# Minibinder substitutions against a RidA family protein

An arginine on a helix is the most distinctive residue of this site, offering both a positive charge and a long side chain to pack against. The target is a RidA family protein from Acidobacteriota, and the site continues from that helix through a loop and onto a strand.

Target sequence: MKRQPHHLAFFVGVLLVATGSTEAQDLKTEFLGSQQGFSHIAKTTAGGVTTILVSGQIGWADGAEAPAATLSEQAEIAFANVVKRLEQAGATAEDLVKTTVFIKDIDPDKVHQVGRAQAKVLQLDPPRAATWVGVTGLVYPSLLIEVEATAVLAAE

Starting design, a 77-residue minibinder: DDDGNYSTVVPFTYKGKEYWVKVTLDKDEKILAAEVSNASPDDPYIDDILEKFLARVEENGPDILFAGPGYTIDLDQ

This is the structural model for those sequences.
């Protein structure tokens, strides 16, 4: 019986040689909030680290009949929905490492509106990794903003 | 916060170096507090940065506090 050459704990075949033994043997991935062709959350745990990917959130509050009417309102709701998804995955906004923000027909005034919404919902200090870009449209005509996020935290 | 107060971190360039100013605001966007968050307390420019930062916000209005990632205002100007 032989082991891979990167690990020397015991020999089971090809010698496992590793200067910091790789022990991510229990990779676990969960998909939460699955619906109609996607999941809101992908949660991957390996080696004591959990990574959470949050699908793009929009300005549609739970129980509302439509997305909010204005960019400012949609942005606050979209960021709040990111926080909600993080909490459903066992994380908080403190664990956020990256945001990507898509703004329909972006201009400086819209950037300022989204910036105000983010500041009111997310107290990010230090600032996280971020991408903000303009798009000509989102999946539905009434959508003005979409926010996707990544969080990383120590596994339970 | 409970009072409707909130904070944001705003990048500025001064003397060729980027500083981050954490700004606390009330619901009317009035600045309640400001501090440099990415520099040692011993940085010789801290008082100058805060003075110029507050003057720039008064001059240009509060929109510059919310300019999004990648935008940095040069306080030397």
């Amino acid at each position: 019986m032989k082991r891979q050459p990167h690990h020397l704990a015991f020999f089971v075949g090809v010698l496992l040689v590793a200067t910091g033994s790789t022990e991510a043997q229990d990779l676990k991935t969960e998909f939460l909030g699955s619906q109609q062709g996607f999941s809101h959350i992908a949660k991957t745990t390996a080696g004591g680290v959990t990574t959470i990917l949050v699908s793009g959130q929009i300005g549609w509050a739970d129980g509302a009949e439509a997305p909010a009417a204005t960019l400012s309102e949609q942005a606050e709701i979209a960021f709040a929905n990111v926080v909600k998804r993080l909490e459903q995955a066992g994380a908080t906004a403190e664990d956020l490492v990256k945001t990507t923000v898509f703004i329909k027909d972006i201009d400086p005034d819209k950037v300022h509106q989204v910036g105000r919404a983010q500041a009111k919902v997310l107290q990010l200090d230090p600032p996280r990794a971020a991408t903000w870009v303009g798009v000509t449209g989102l999946v539905y005509p009434s959508l003005l903003i979409e926010v996707e996020a990544t969080a990383v935290l120590a596994a339970e | 916060d409970d009072d409707g107060n909130y904070s944001t971190v705003v990048p500025f360039t001064y003397k060729g170096k980027e500083y981050w100013v954490k700004v606390t605001l009330d619901k009317d966007e009035k600045i309640l507090a400001a501090e440099v968050s990415n520099a040692s307390p011993d940085d010789p420019y801290i008082d100058d940065i805060l003075e110029k930062f507050l003057a720039r916000v008064e001059e240009n209005g509060p929109d510059i506090l919310f300019a999004g990632p990648g935008y940095t205002i040069d306080l030397d100007q």

The structures and the direction of every change in binding come from computation, and none has been checked by experiment.

In the starting model, binder Glu29 and Asp63 form salt bridges with that arginine, target Arg116, while binder Phe66 and Tyr6 lie against the helix. Binder Val9, Trp20 and Lys22 meet the target loop from Asp125 to Pro127, and binder Pro69 rests on target Ala130 and Trp132. Each trial is made from, and compared with, the best design so far, called the parent sequence.

## Trial 1: S7Y and V9L

With S7Y and V9L in the binder's first strand, predicted binding is essentially unchanged. Ser7 only grazes the target, whereas Tyr7 hydrogen-bonds to target Gln123 and Leu124 and packs along the loop to Asp125. Leu9 keeps the valine's contacts with target Asp125 and Pro127 and adds Pro126. The extra contact brings no evident gain, and neither substitution is kept.

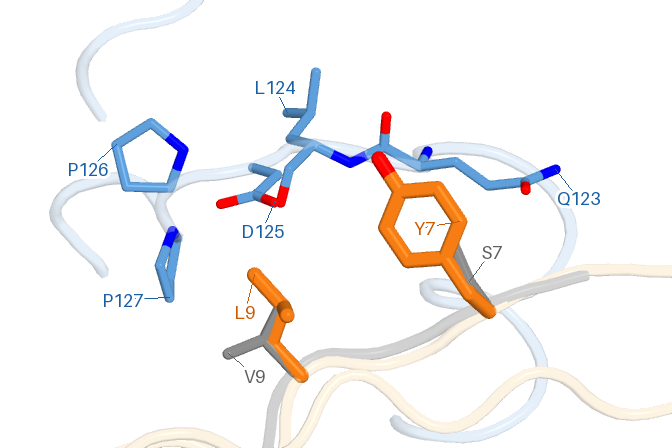
S7Y and V9L beside target Gln123 to Pro127, with old side chains in gray, new ones in orange and target residues in blue. In every panel, a dashed line is a polar contact in that particular model; the text goes by what most predictions agree on, which may be fewer bonds.

## Trial 2: A67E

A67E, in a binder loop, is favored by the calculation. Ala67 scarcely reaches target Val111 and His112, but the longer glutamate lies against His112 and hydrogen-bonds to it. A carboxylate is a good acceptor for an imidazole NH, which may explain the gain, although binder Tyr6 also picks up contact with target Gln123. A67E enters the parent sequence.

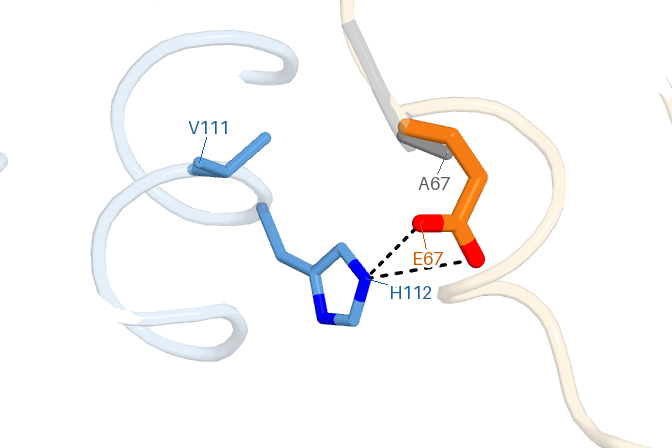
A67E with target Val111 and His112.

## Trial 3: G68V

G68V, at the next loop position, is predicted to be severely damaging. Gly68 makes little contact with target Val111 and Trp132, and valine packs against both, so the contacts alone do not explain the loss. The loop may need a backbone shape that only glycine adopts easily, or it may lack room for a side chain. Gly68 stays.

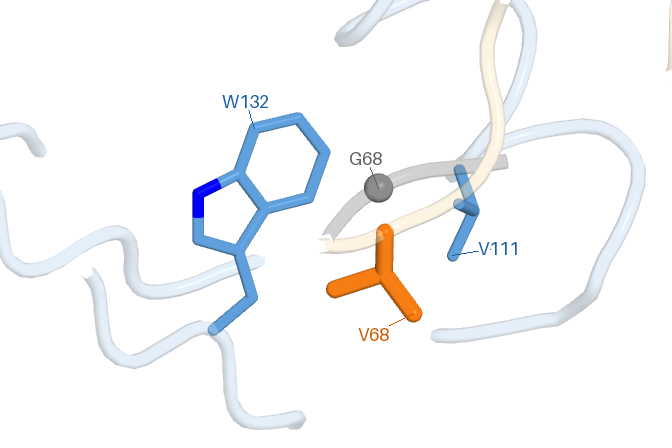
G68V with target Val111 and Trp132.

## Trial 4: E29D and F66V

The design with the loop substitutions E29D and F66V ranks far worse. In the parent sequence, Glu29 pairs with target Arg116, and Phe66 covers target His112, Gly115, Arg116 and Ala119. The variant cannot be placed reliably on the target, so its contacts are unknown. Shortening both side chains plausibly removes support along the helix, but this trial cannot divide the blame. Both are discarded.

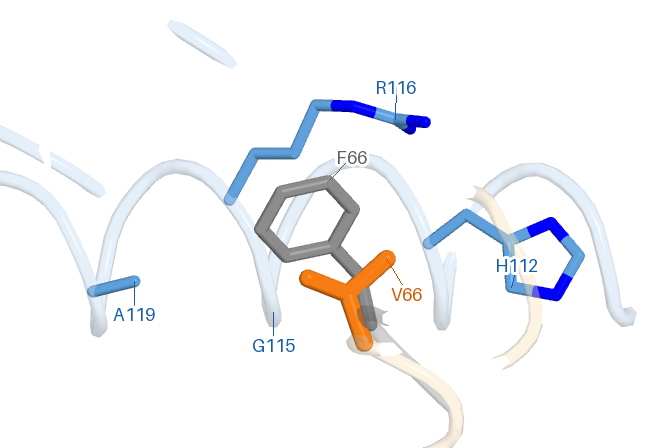
F66V with target His112, Gly115, Arg116 and Ala119.

## Trial 5: E29D

E29D alone reduces predicted binding. Aspartate retains both the packing and the salt bridge with target Arg116, but binder Tyr6 loses target Gln123, and binder Lys22 loses its salt bridge to target Asp125. Reaching the arginine with a shorter acid may shift the whole binder. The penalty is smaller than in trial 4, suggesting that F66V added harm there. Glu29 is retained.

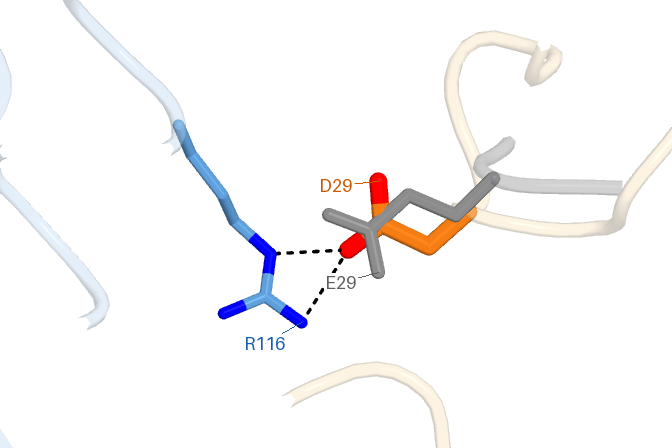
E29D with target Arg116.

## Trial 6: S7T and F12V

Together, S7T and F12V in the first strand are predicted to be advantageous. Thr7, like serine, only brushes target Ala119 and Gln123, and position 12 has no lasting target contact with either side chain. Elsewhere, binder Lys22 gains packing against target Asp125, and binder Phe66 loses it against target His112.

These contacts offer no clear explanation. Both new residues are beta-branched and might steady the strand, but neither can be credited alone. Both are carried forward.

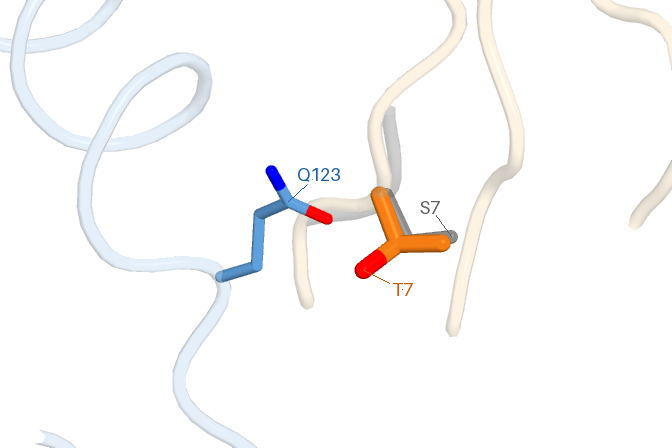
S7T with target Gln123.

## Trial 7: F66H and E67F

The calculation strongly disfavors the neighboring loop substitutions F66H and E67F. His66 stays on target Gly115 and Arg116 and gains packing and a backbone hydrogen bond with His112, but gives up Ala119. Phe67 cannot make the glutamate's hydrogen bond to target His112 and hardly meets the surface.

Binder Asp63 also exchanges its hydrogen bond to target His112 for one involving backbone, and binder Lys22 loses packing on target Asp125. Poorer coverage of the helix and rearranged polar contacts could both contribute. The parent sequence stands.

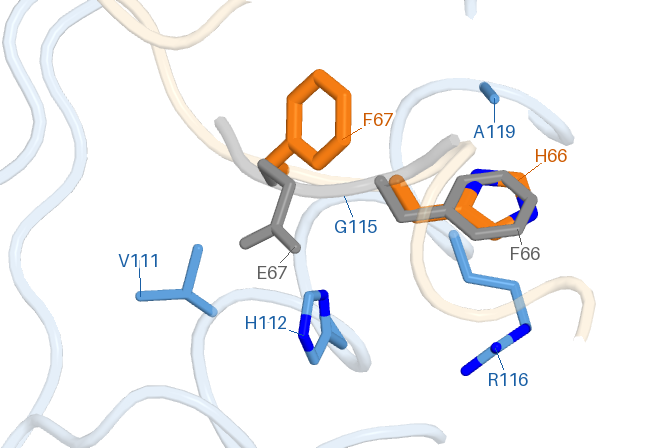
F66H and E67F with target Val111, His112, Gly115, Arg116 and Ala119.

## Trial 8: T7N and D63Q

Combining T7N in the first strand with D63Q in a loop is predicted to be harmful. Asn7 remains as peripheral as threonine. Asp63 hydrogen-bonds to target His112 and forms a salt bridge with target Arg116, whereas neutral Gln63 merely rests against the histidine. The missing carboxylate is the likelier cause, though it is not tested separately. Neither substitution is kept.

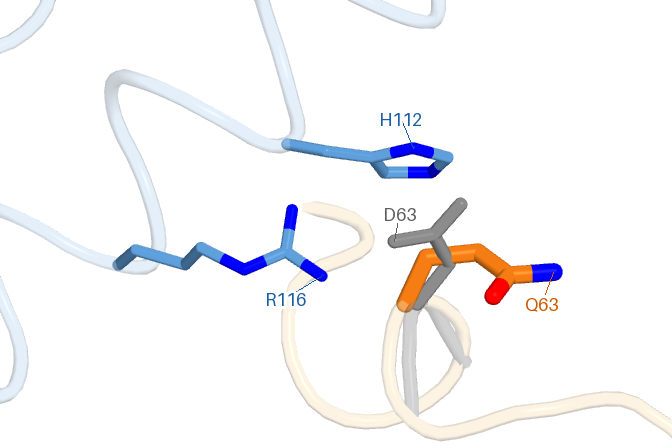
D63Q with target His112 and Arg116.

## Trial 9: W20R and A55D

Predicted binding is improved by W20R in the second strand together with A55D in the first helix. Trp20 lies on target Pro126 and Pro127. Arg20 keeps Pro126, lets go of Pro127 and forms a salt bridge with target Asp125. Binder Ser37 gains a hydrogen bond to that aspartate, while binder Lys22 loses its salt bridge and packing there, and binder Tyr6 loses target Gln123.

Arginine seems suited to an acid beside a proline, since it supplies both a charged tip and an aliphatic stem. Position 55 has no steady target contact before or after, but an indirect contribution remains possible. Both substitutions join the parent sequence.

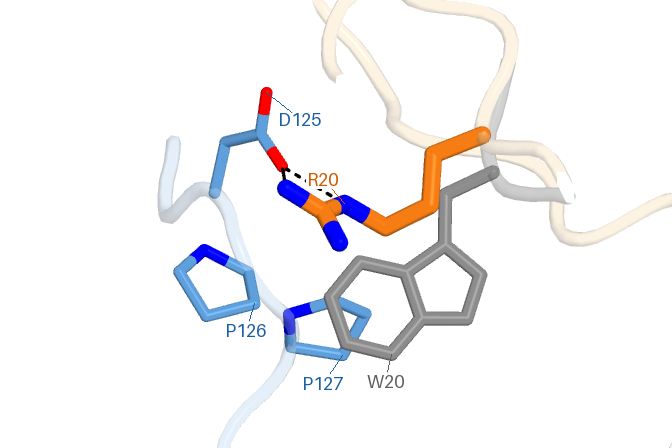
W20R with target Asp125, Pro126 and Pro127.

## Trial 10: K22N and F66M

K22N in the second strand, paired with F66M in the loop, ranks worse. Lys22 now makes only marginal contact with target Asp125, as does Asn22. Met66 keeps target Gly115 and Arg116 but trades Ala119 for His112, as histidine did. This hints that a flexible hydrophobic chain cannot replace the phenyl ring, although K22N may share the cost. Both are dropped.

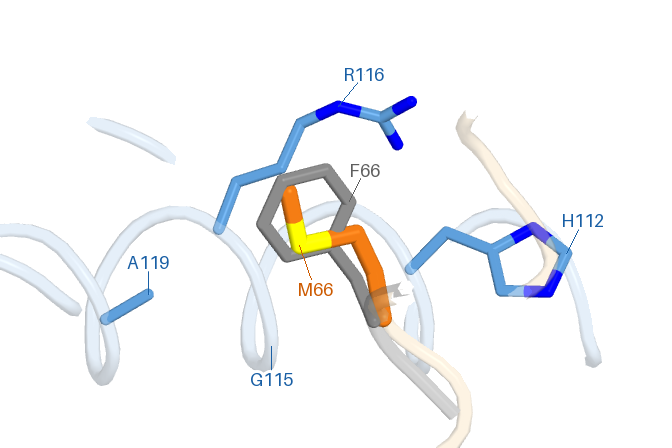
F66M with target His112, Gly115, Arg116 and Ala119.

## Trial 11: V9T and P62V

V9T in the first strand and P62V in a loop are predicted to be tolerated, with no clear gain. Threonine has nearly the shape of valine and preserves the packing on target Asp125 and Pro127. Position 62 only skims target Arg116 as either proline or valine. Binder Thr7 gains a backbone hydrogen bond to target Gln123, without net benefit. The parent sequence is unchanged.

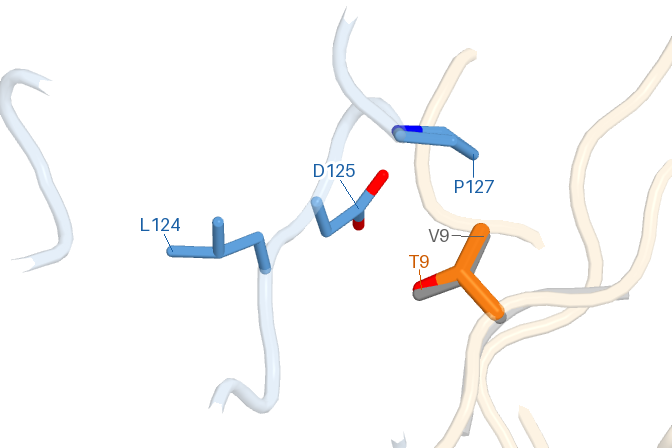
V9T with target Leu124, Asp125 and Pro127.

## Trial 12: D63L and G68W

The loop substitutions D63L and G68W sharply reduce predicted binding. Leu63 still touches target His112 but loses the hydrogen bond to it and the salt bridge to target Arg116. Trp68 packs against target Trp132, which glycine hardly reaches. Either change could be costly, since one removes the acid, as in trial 8, and the other replaces the glycine, as in trial 3. Neither is adopted.

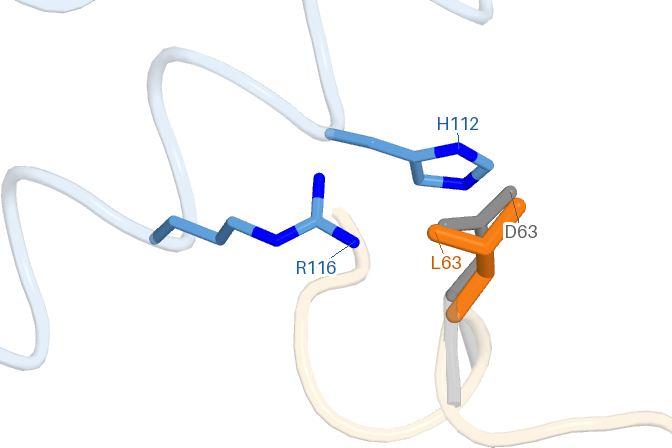
D63L with target His112 and Arg116.

## Trial 13: F66Q

On its own, F66Q is disfavored by the calculation. From the binder loop, Gln66 contacts target His112, Gly115 and Arg116 but misses Ala119, repeating the pattern of histidine and methionine. Here the loss can be assigned to position 66. A flat, nonpolar ring probably fits best over the helix surface left open by the small target residues Gly115 and Ala119. Phe66 stays.

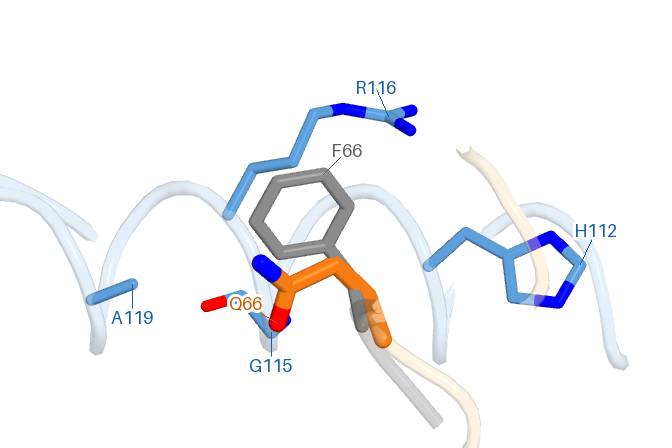
F66Q with target His112, Gly115, Arg116 and Ala119.

## Trial 14: T8V

T8V, in the first strand, ranks level with the parent sequence. Replacing the hydroxyl with a methyl group turns a glancing contact with target Ala119 into packing. The added nonpolar surface may be too small to matter, and Thr8 is retained.

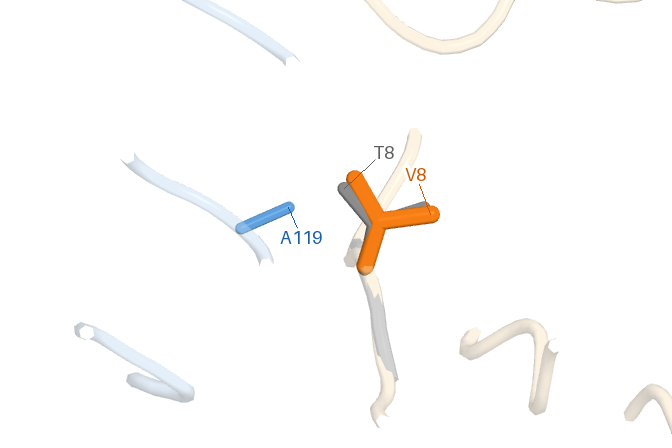
T8V with target Ala119.

## Trial 15: T7S and T72R

T7S in the first strand and T72R in a loop are predicted to be harmless but no help. Ser7 brushes target Ala119 and Gln123, as threonine does, and also Leu122. Neither Thr72 nor Arg72 holds a target contact. Restoring serine without evident cost suggests that Thr7 is not essential to the gain in trial 6, although T72R clouds the comparison. The pair is not carried forward.

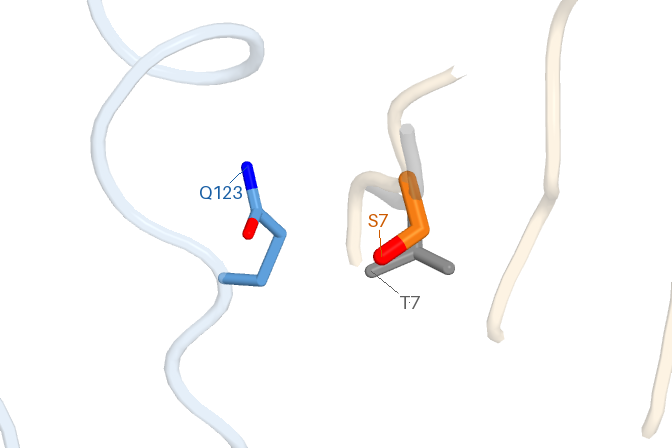
T7S with target Gln123.

## Trial 16: P62V and E67A

Predicted binding is about the same with the loop substitutions P62V and E67A. Val62, like proline, stays at the fringe of target Arg116. Ala67 gives up the hydrogen bond to target His112, so the contacts do not explain why undoing trial 2 costs so little. The bond may matter less in this background, where binder Asp63 also hydrogen-bonds to the histidine, or P62V may compensate. The parent sequence keeps Pro62 and Glu67.

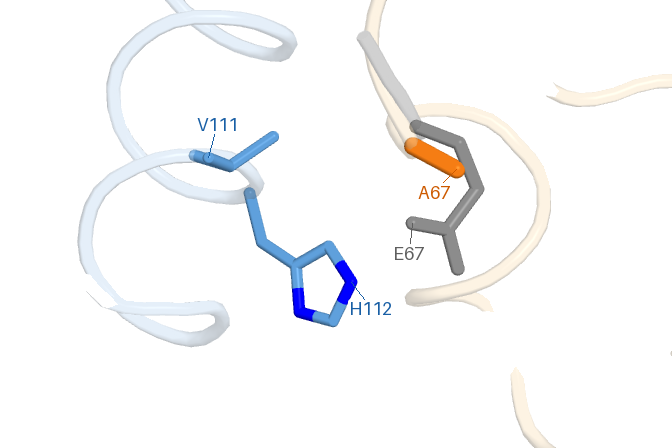
E67A with target Val111 and His112.

## The final design: S7T, F12V, W20R, A55D and A67E

The best design overall is the one from trial 9. It ranks far better than the start, and its interface is predicted with confidence.

Final sequence: DDDGNYTTVVPVTYKGKEYRVKVTLDKDEKILAAEVSNASPDDPYIDDILEKFLDRVEENGPDILFEGPGYTIDLDQ

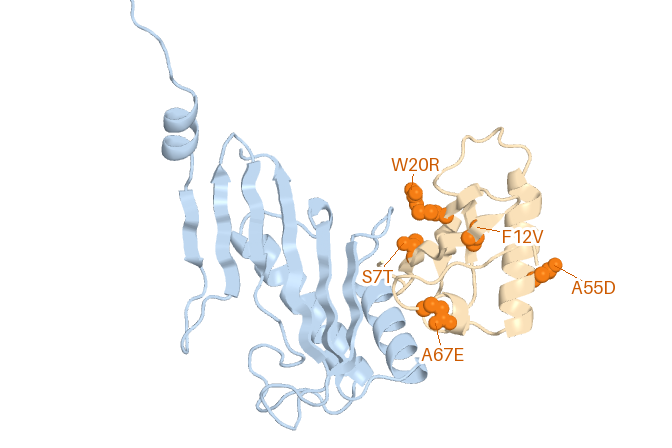
The whole final complex, with the target in pale blue, the binder in pale orange and the side chains that differ from the start as orange spheres.

## What this target wants from a binder

At the target helix, the predictions favor an aromatic ring supported by acids. Binder Phe66 covers target Gly115, Arg116 and Ala119, while binder Glu29 and Asp63 pair with Arg116, and Asp63 also hydrogen-bonds to target His112. Binder Glu67 is another partner for that histidine, though its predicted benefit seems to depend on context.

At the target loop, the favored design meets Asp125 with binder Arg20 and Ser37, an arrangement that arrives together with A55D. Binder position 9 supplies packing, and variants with valine, leucine or threonine rank alike. Binder Tyr6 on target Ala119 and Lys120, and binder Pro69 on target Ala130 and Trp132, complete the modelled interface but are never varied.

The predictions argue against shortening Glu29, replacing Phe66 with a smaller, more polar or more flexible residue, and adding bulk at Gly68. On the evidence of paired substitutions, they also favor keeping the charge on Asp63. Extra contact at binder positions 7 to 9 brings no predicted gain.